Designing a helical minibinder against a Bacillaceae MpsC family protein

A binding site made mostly of β-strands poses an awkward chemical problem. Aliphatic and aromatic side chains lie close to acidic and basic ones, so a binder has to cover the oily surface while leaving the charged groups either water or a suitable partner. The site here belonged to a Na-translocating system protein of the MpsC family from Bacillaceae, and the sequence used may be one domain of it.

Target sequence: MPEEIYSCEINDRTLLVIRNGILVRIEKELIRLGNGDLLKRVKRNLEKGFLHNNSQFEANLNKQIIESFVDWDFDLDKSVILFILNPTEPNKHSFKQIDIE

The starting design was an 81-residue minibinder that met the site with two helices and an N-terminal loop.

Starting sequence: MAAKFLSLDQLEFAYETLRRLQNNYDDAYDRAQERVKDADSDEGKREEAEKGAEEIREIARLYLETLKAIEELIEEMADDD

Co-folded model of the target and the binder:
């Protein structure tokens, strides 16, 4: 769980989310031992599923997330998420965002 | 939903990180265009490839617009200092 989450709508089609404090102790050890590329692949697979599960966040925005992109900077212990939004009302089967509260 | 304004450091982090993702989309667009050329002998494959390339182009356009907007915010915040 990240220590801090910030978000900003850059325009009516995109939402930028920044998370600080994204690494727990075991993940920091994996990176120190040279497994950063593996950890990023694991995180991308897990986060892609979770980032698309965002029903409460979409309800608060009154917009549907139709695509999301995530990347991590392990040196800074941060990540960025860029959500691409549908500017019309949310779809019933929209992607859902986890941990948006 | 109102979002908090980001700090200058956060905007700079986002800008640099998103630039790396844009390169990935440029590469994917080039590969999608090659599939359109390679599918010339199969009308079904060509139409599907063209649709995919259009979707990638729209997403790349949104990234470019987002990068410009972030850059403008960085300049505005730097001028306030």
């Amino acid at each position: 769980m990240p220590e801090e989450i910030y978000s900003c709508e850059i325009n009516d089609r995109t939402l930028l989310v920044i998370r600080n404090g994204i690494l727990v102790r075991i993940e920091k050890e994996l990176i120190r031992l040279g497994n950063g590329d593996l950890l990023k692949r694991v995180k991308r697979n897990l986060e892609k599923g979770f980032l698309h599960n965002n029903s409460q966040f979409e309800a608060n925005l009154n917009k549907q997330i139709i695509e999301s992109f995530v990347d991590w900077d392990f040196d800074l212990d941060k990540s960025v998420i860029l959500f691409i939004l549908n500017p019309t009302e949310p779809n019933k089967h929209s992607f859902k965002q986890i941990d948006i509260e | 939903m109102a979002a908090k304004f980001l700090s200058l450091d956060q905007l700079e982090f986002a800008y640099e990180t998103l630039r790396r993702l844009q390169n990935n989309y440029d590469d994917a667009y080039d590969r999608a265009q090659e599939r359109v050329k390679d599918a010339d002998s199969d009308e079904g494959k060509r139409e599907e490839a063209e649709k995919g390339a259009e979707e990638i182009r729209e997403i790349a356009r949104l990234y470019l617009e987002t990068l410009k907007a972030i850059e403008e915010l960085i300049e505005e915040m730097a001028d306030d200092d």

Nothing was tested at the bench, so all structures and effects on binding described here are computed predictions. Each variant was made from the working design, meaning the best one up to that point, and compared with it. Mutations always refer to the binder.

1. The first variant combined Q10R and F13Y in helix 1 with L62Q in helix 2. Q10 had rested against target Y6 and I18, F13 against target I18, D73, L76, K78 and S79, and L62 against target R13 and I84. In the model, these mutations appeared to leave the binder worse at binding the target, and they were dropped. No reliable bound arrangement emerged. Adding polarity at three packed positions may have made them harder to bury, but the blame could not be assigned to any one.

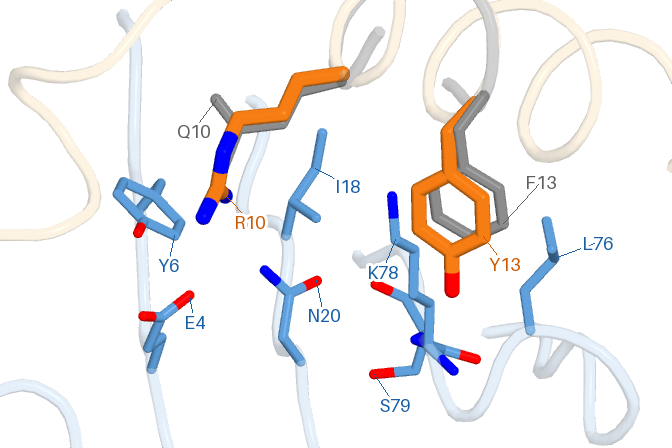
F13Y and Q10R laid onto the earlier design's pose near target Y6, I18, L76, K78 and S79, with old side chains in gray, new ones in orange and target residues in blue. In every panel, a dashed line is a polar contact in that particular model; the description keeps to bonds found in a majority of the models.

2. E55Y replaced a helix 2 glutamate that had no lasting contact with the target. The mutation appeared beneficial to predicted binding and was carried forward. The tyrosine formed a hydrogen bond to the backbone of target I66, and binder I59 gained packing against target I84. A long, rigid side chain with a donor at its tip probably reached a backbone group that glutamate could not use.

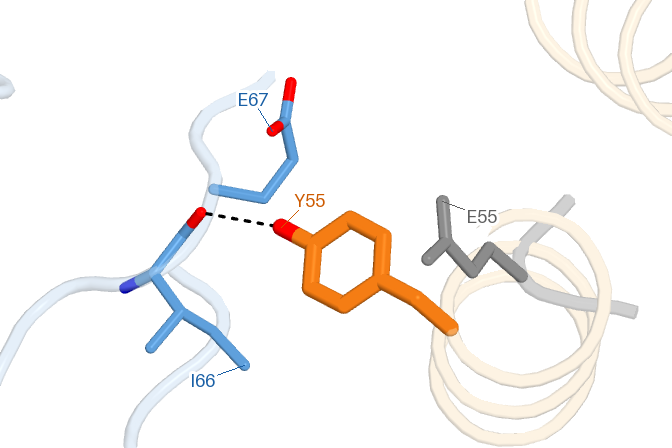
E55Y shown with target I66 and E67.

3. L18H and I70R changed one residue in each helix. L18 had lain against target V80 and L82, and I70 against target I10. Predicted engagement of the target waned, so the working design stayed as it was. The model could not place this variant with confidence. Both mutations put polar groups opposite hydrocarbon, which plausibly cost them their water without offering hydrogen bonds in return, although neither was tried alone.

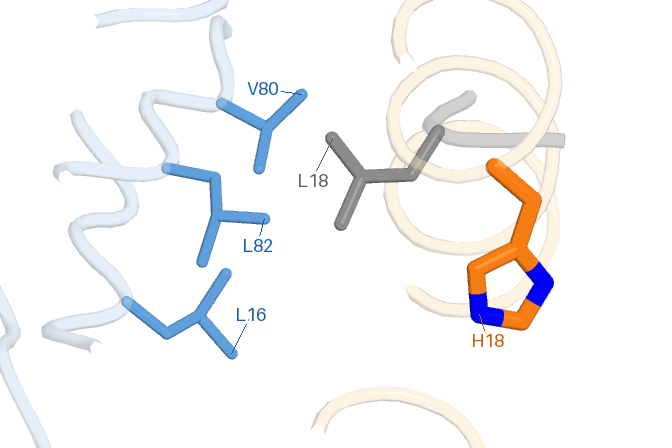
L18H overlaid on the earlier design's pose, beside target L16, V80 and L82.

4. L62I swapped the leucine touching target R13 and I84 for its isomer. Following this mutation, the binder was predicted to bind more strongly, and I62 was kept. The isoleucine had the same partners, while binder T66, a helical turn away, gained a hydrogen bond to target N11. Moving the branch closer to the backbone may have adjusted how helix 2 sat while preserving the nonpolar contact.

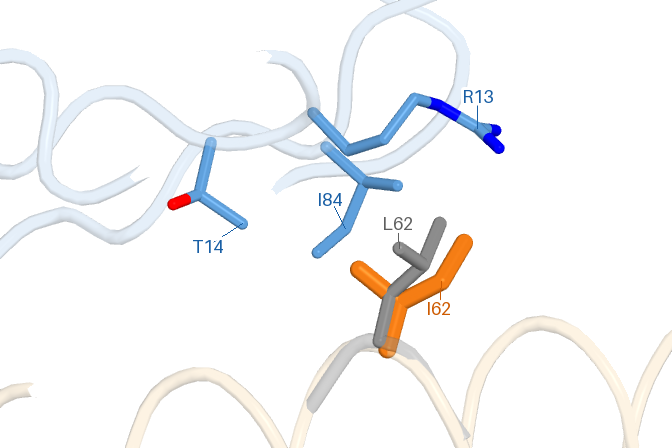
L62I among target R13, T14 and I84.

5. Y63N and A69S came together in helix 2. Y63 had packed against target F69 and L82, whereas A69 only grazed target I10. Predicted affinity improved over the working design, and both mutations were adopted. N63 made only glancing contact with target L82, as did S69 with target I10 and N11. Helix 1 also changed partners: binder T17 gained target F69, while binder L18, L21 and Y25 lost their packing with target V80, D71 and F69, respectively. Removing a bulky ring may have let the helices resettle, but the contacts did not clearly explain the gain.

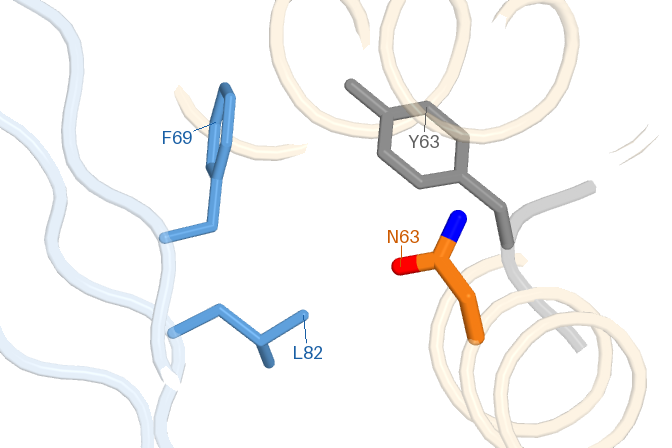
Y63N next to target F69 and L82.

6. Q10I and L18V altered helix 1, where Q10 had contacted target Y6 and I18, and L18 now lay against target F69 and L82. Due to this pair, the modelled interaction was severely undermined, and neither was retained. Binder I10 touched target I18 and K78, and V18 reached only target L82. Binder F5 and I59 picked up target Y6 and I66, respectively, while binder T17 lost target D71. Valine may have been too short to fill the leucine's space, and two more β-branched residues may have strained the helix.

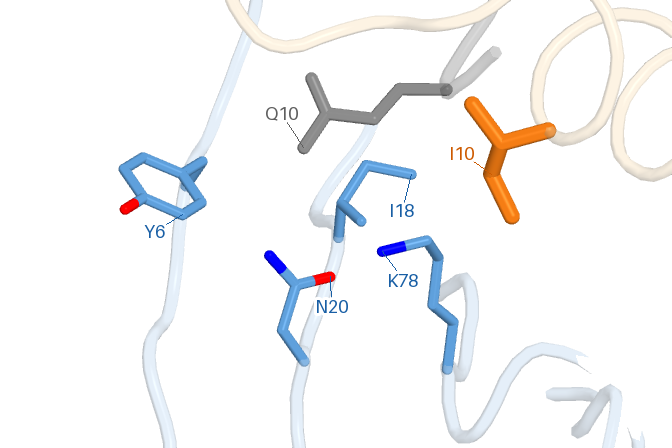
Q10I with target Y6, I18, N20 and K78.

7. This variant carried L21K, R57H and E58I. L21 had leaned on target F69, R57 had no regular partner, and E58 had formed a salt bridge with target R13. In the model, the combination appeared to leave the binder far worse at binding, and it was discarded. K21 still met target F69, but H57 and I58 made no steady contact. Binder R61 no longer sat near the like charge of target R13. Any relief from that was presumably outweighed by losing the salt bridge, placing a charge beside a nonpolar patch, or both.

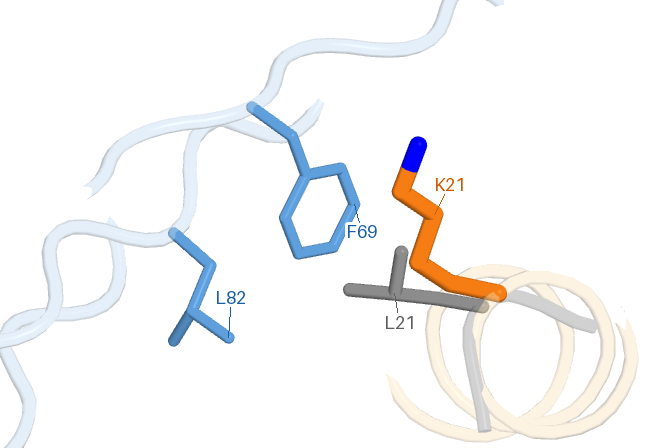
L21K beside target F69 and L82.

8. T17I, L21Q and E58R were introduced together. T17 had contacted target F69, D71 and V80, L21 target F69, and E58 target R13. The set appeared roughly inconsequential for predicted binding and was not adopted. I17 kept target F69 and V80, Q21 stayed on target F69, and R58 merely brushed target I66 and N86. In the binder's loop, K4 gained target Y6 and L6 gained target L16, while in helix 1 F13 lost target V80. The salt bridge was gone, so gains elsewhere may have offset its loss.

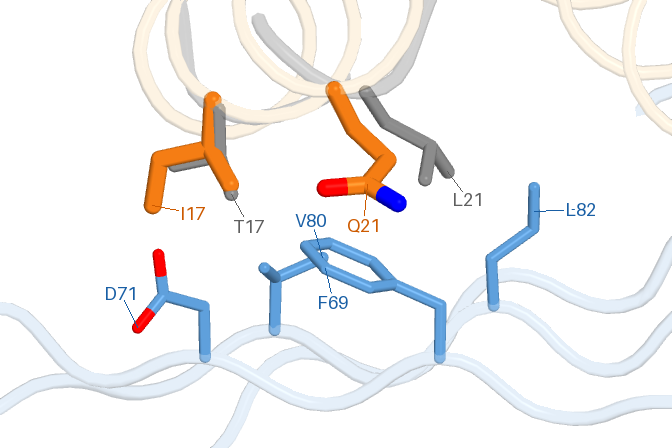
T17I and L21Q facing target F69, D71, V80 and L82.

9. T66S removed a methyl group from a threonine that had packed against target I10 and T14 and hydrogen-bonded to the latter. Computed engagement of the target waned sharply, and threonine stayed. Serine preserved the bond and packing with target T14 but lost target I10. Binder S69 and L73 now packed against that isoleucine, S69 bonded to target N11, and binder T17 lost target F69. Since the hydrogen bond survived, the methyl group's fit against target I10 was probably what mattered, and the new contacts did not make up for it.

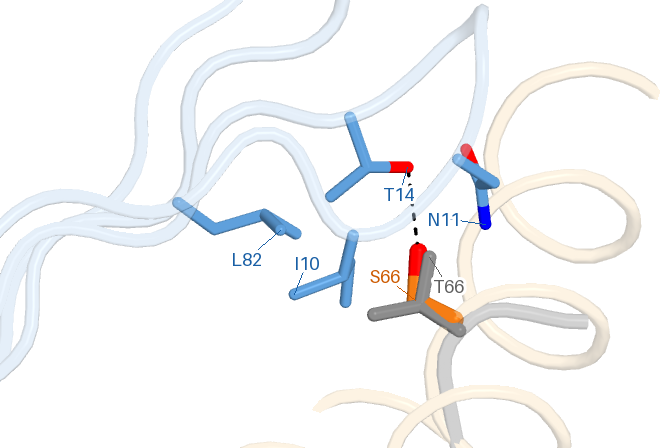
T66S with target I10, N11, T14 and L82.

10. R20H replaced a helix 1 arginine that had formed a salt bridge with target D71. Following the mutation, the binder was expected to bind about as strongly as before, and the working design kept R20. The histidine had no consistent contact with the target. This ion pair apparently contributed little, as often happens when water competes well for both charges.

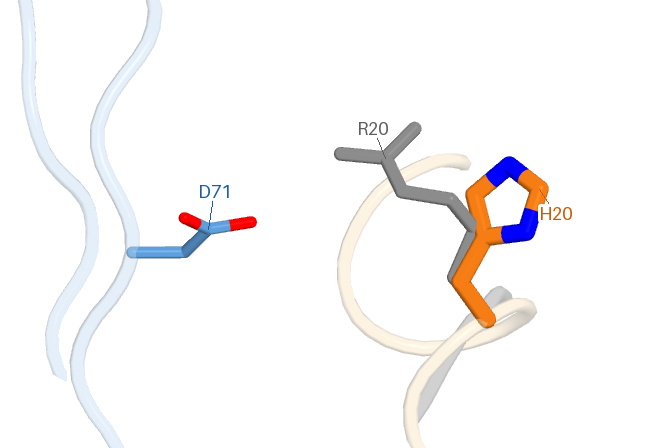
R20H and target D71.

11. A14F put an aromatic ring where a helix 1 alanine had sat against target L16. Predicted affinity declined steeply from that of the working design, and the mutation was rejected. The variant had no dependable binding pose from which to read contacts. Most likely the helix passed so close to the strands here that there was room for a methyl group but not a ring.

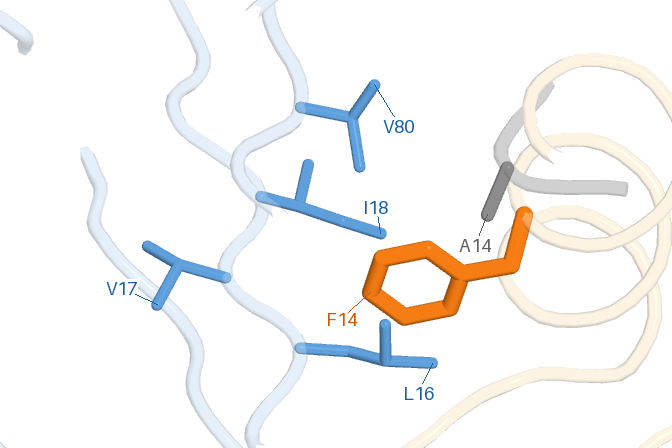
A14F near target L16, V17, I18 and V80.

12. L21M exchanged the leucine resting on target F69 for a longer, unbranched side chain. Due to this mutation, the predicted interaction was greatly undermined, so L21 remained. Methionine kept target F69 and also reached target L82, which left the contacts unable to explain the result. Its flexibility or shape may have been costly, although the similarly flexible glutamine had been tolerated alongside other mutations in variant 8.

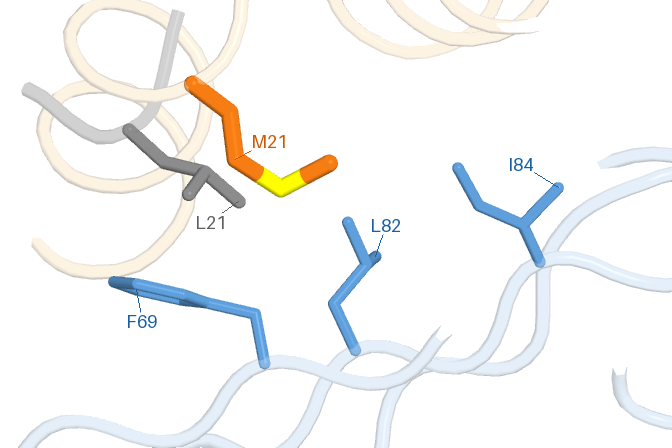
L21M alongside target F69, L82 and I84.

13. R57M removed the charge from a helix 2 position with no stable target contact. In the model, it appeared to leave the binder no better or worse at binding, and it was not carried forward. Methionine found no regular partner either, suggesting that this position lay outside the useful interface.

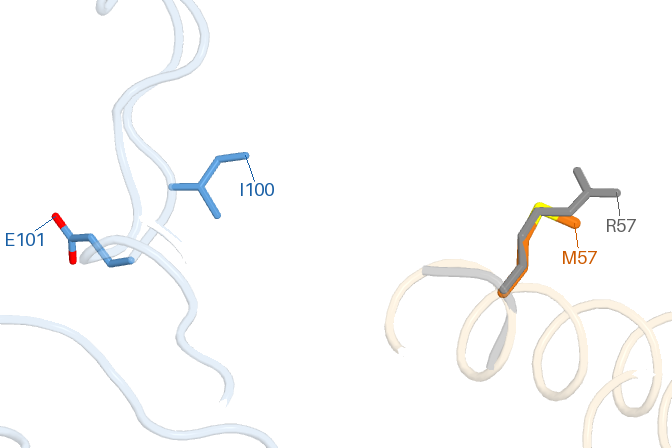
R57M shown with target I100 and E101.

14. E58H changed only the glutamate that paired with target R13. It appeared detrimental to modelled binding and was set aside. Histidine made just a faint contact with the arginine. Being mostly neutral, it could not replace the carboxylate's attraction, which was the likely source of the loss.

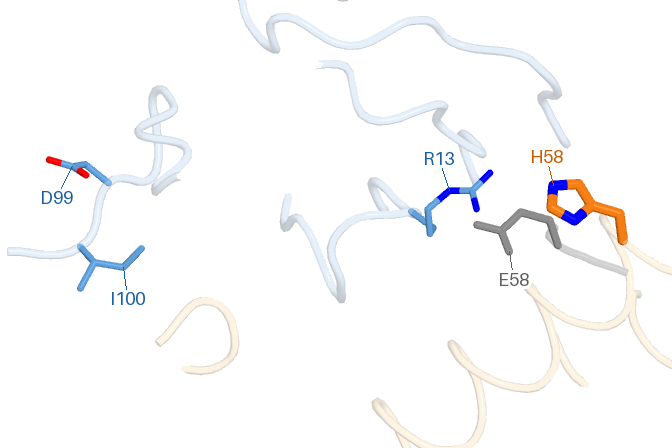
E58H with target R13, D99 and I100.

15. I62V and E65K were paired in helix 2. I62 had nestled against target R13 and I84, while E65 only skimmed target N11. Predicted engagement persisted essentially unchanged, and neither mutation was kept. V62 held the same partners, and K65 lay against target N11 and formed a salt bridge with target D12. Binder R61 also ceased to sit close to target R13. The new ion pair may have balanced a smaller side chain at position 62, or both changes may have mattered little.

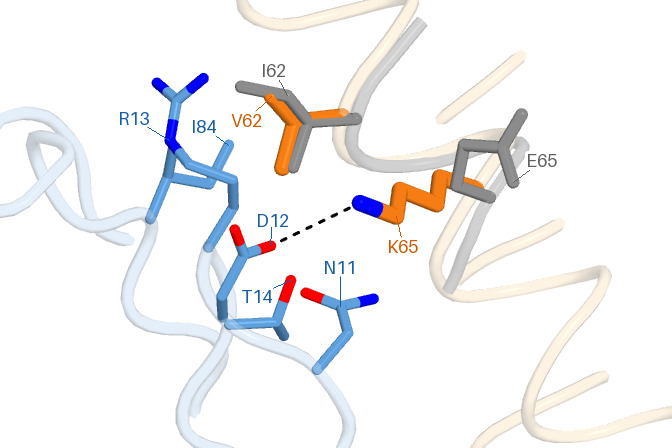
I62V and E65K among target N11, D12, R13, T14 and I84.

16. E58R, this time alone, reversed the charge of the residue bridging to target R13. Following it, the binder was predicted to bind more weakly, and E58 was retained. The new arginine had only a marginal contact with target I66. Together with E58H, this suggested that the salt bridge was useful, and that the accompanying mutations in variant 8 had compensated for its absence.

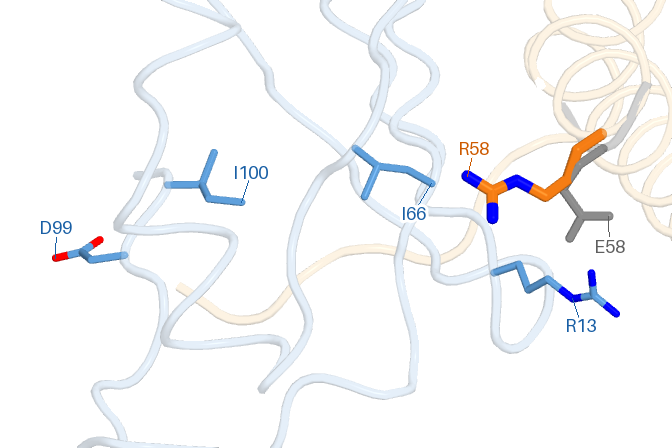
E58R with target R13, I66, D99 and I100.

17. A3S in the loop was combined with N24R and Y25F in helix 1. Neither A3 nor N24 had a steady partner, and Y25 only lightly touched target E67, F69 and I84. Computed affinity improved over the working design, and all three were kept. S3 remained without a partner. R24 hydrogen-bonded to the backbone of target V70, despite lying near the positive charge of target R44, and F25 packed against target F69 and L82. Binder L18, L21 and Y55 gained target L16, L82 and E67, respectively, while binder A14 lost target L16 and binder T17 lost target F69 and D71. The backbone bond and a ring more easily buried without its hydroxyl were both plausible causes, but neither was isolated.

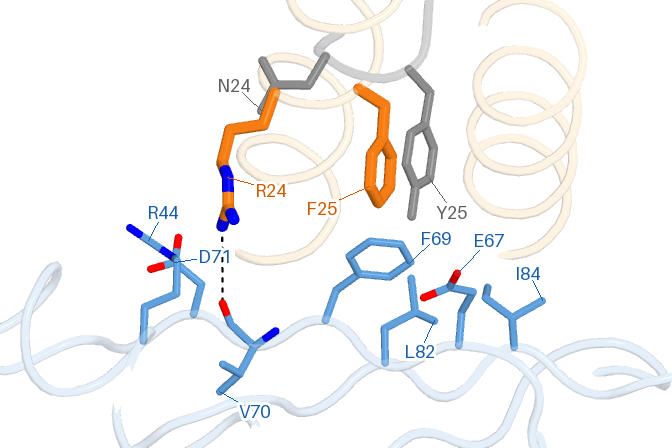
Y25F and N24R with target R44, E67, F69, V70 and L82.

Variant 17 was the best design overall. It carried A3S, N24R, Y25F, E55Y, L62I, Y63N and A69S, and was predicted to bind far better than the starting design, with a confidently modelled interface.

Final sequence: MASKFLSLDQLEFAYETLRRLQNRFDDAYDRAQERVKDADSDEGKREEAEKGAEYIREIARINLETLKSIEELIEEMADDD

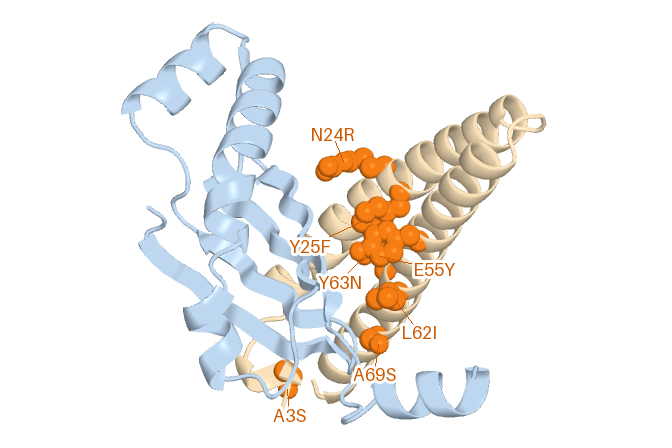
The final complex, with the target in pale blue, the binder in pale orange and side chains that differ from the start as orange spheres.

Taken together, the predictions favored a closely fitted nonpolar face across the target's strands. On helix 1, binder F13 covered the patch around target I18, L76 and V80, while binder L18, L21 and F25 covered target L16, F69 and L82. On helix 2, binder I59 and I62 met target I84, and binder T66 and I70 met target I10. Single mutations gave the firmest guidance on shape, favoring alanine over phenylalanine at binder position 14, leucine over methionine at 21, isoleucine over leucine at 62, and threonine over serine at 66.

Around that face, the predictions favored a tyrosine at binder position 55, reaching target I66 or E67, and a glutamate at 58, opposite target R13. Binder R24, F25 and the smaller N63 were supported only as parts of combinations, and positions 20 and 57 tolerated the substitutions tried alone. The changes to avoid, according to the model, were added bulk at 14, loss of the methyl group at 66, methionine at 21 and uncompensated loss of the acid at 58. Less certainly, it also disfavored shortening L18 or putting polar side chains at 18, 62 and 70.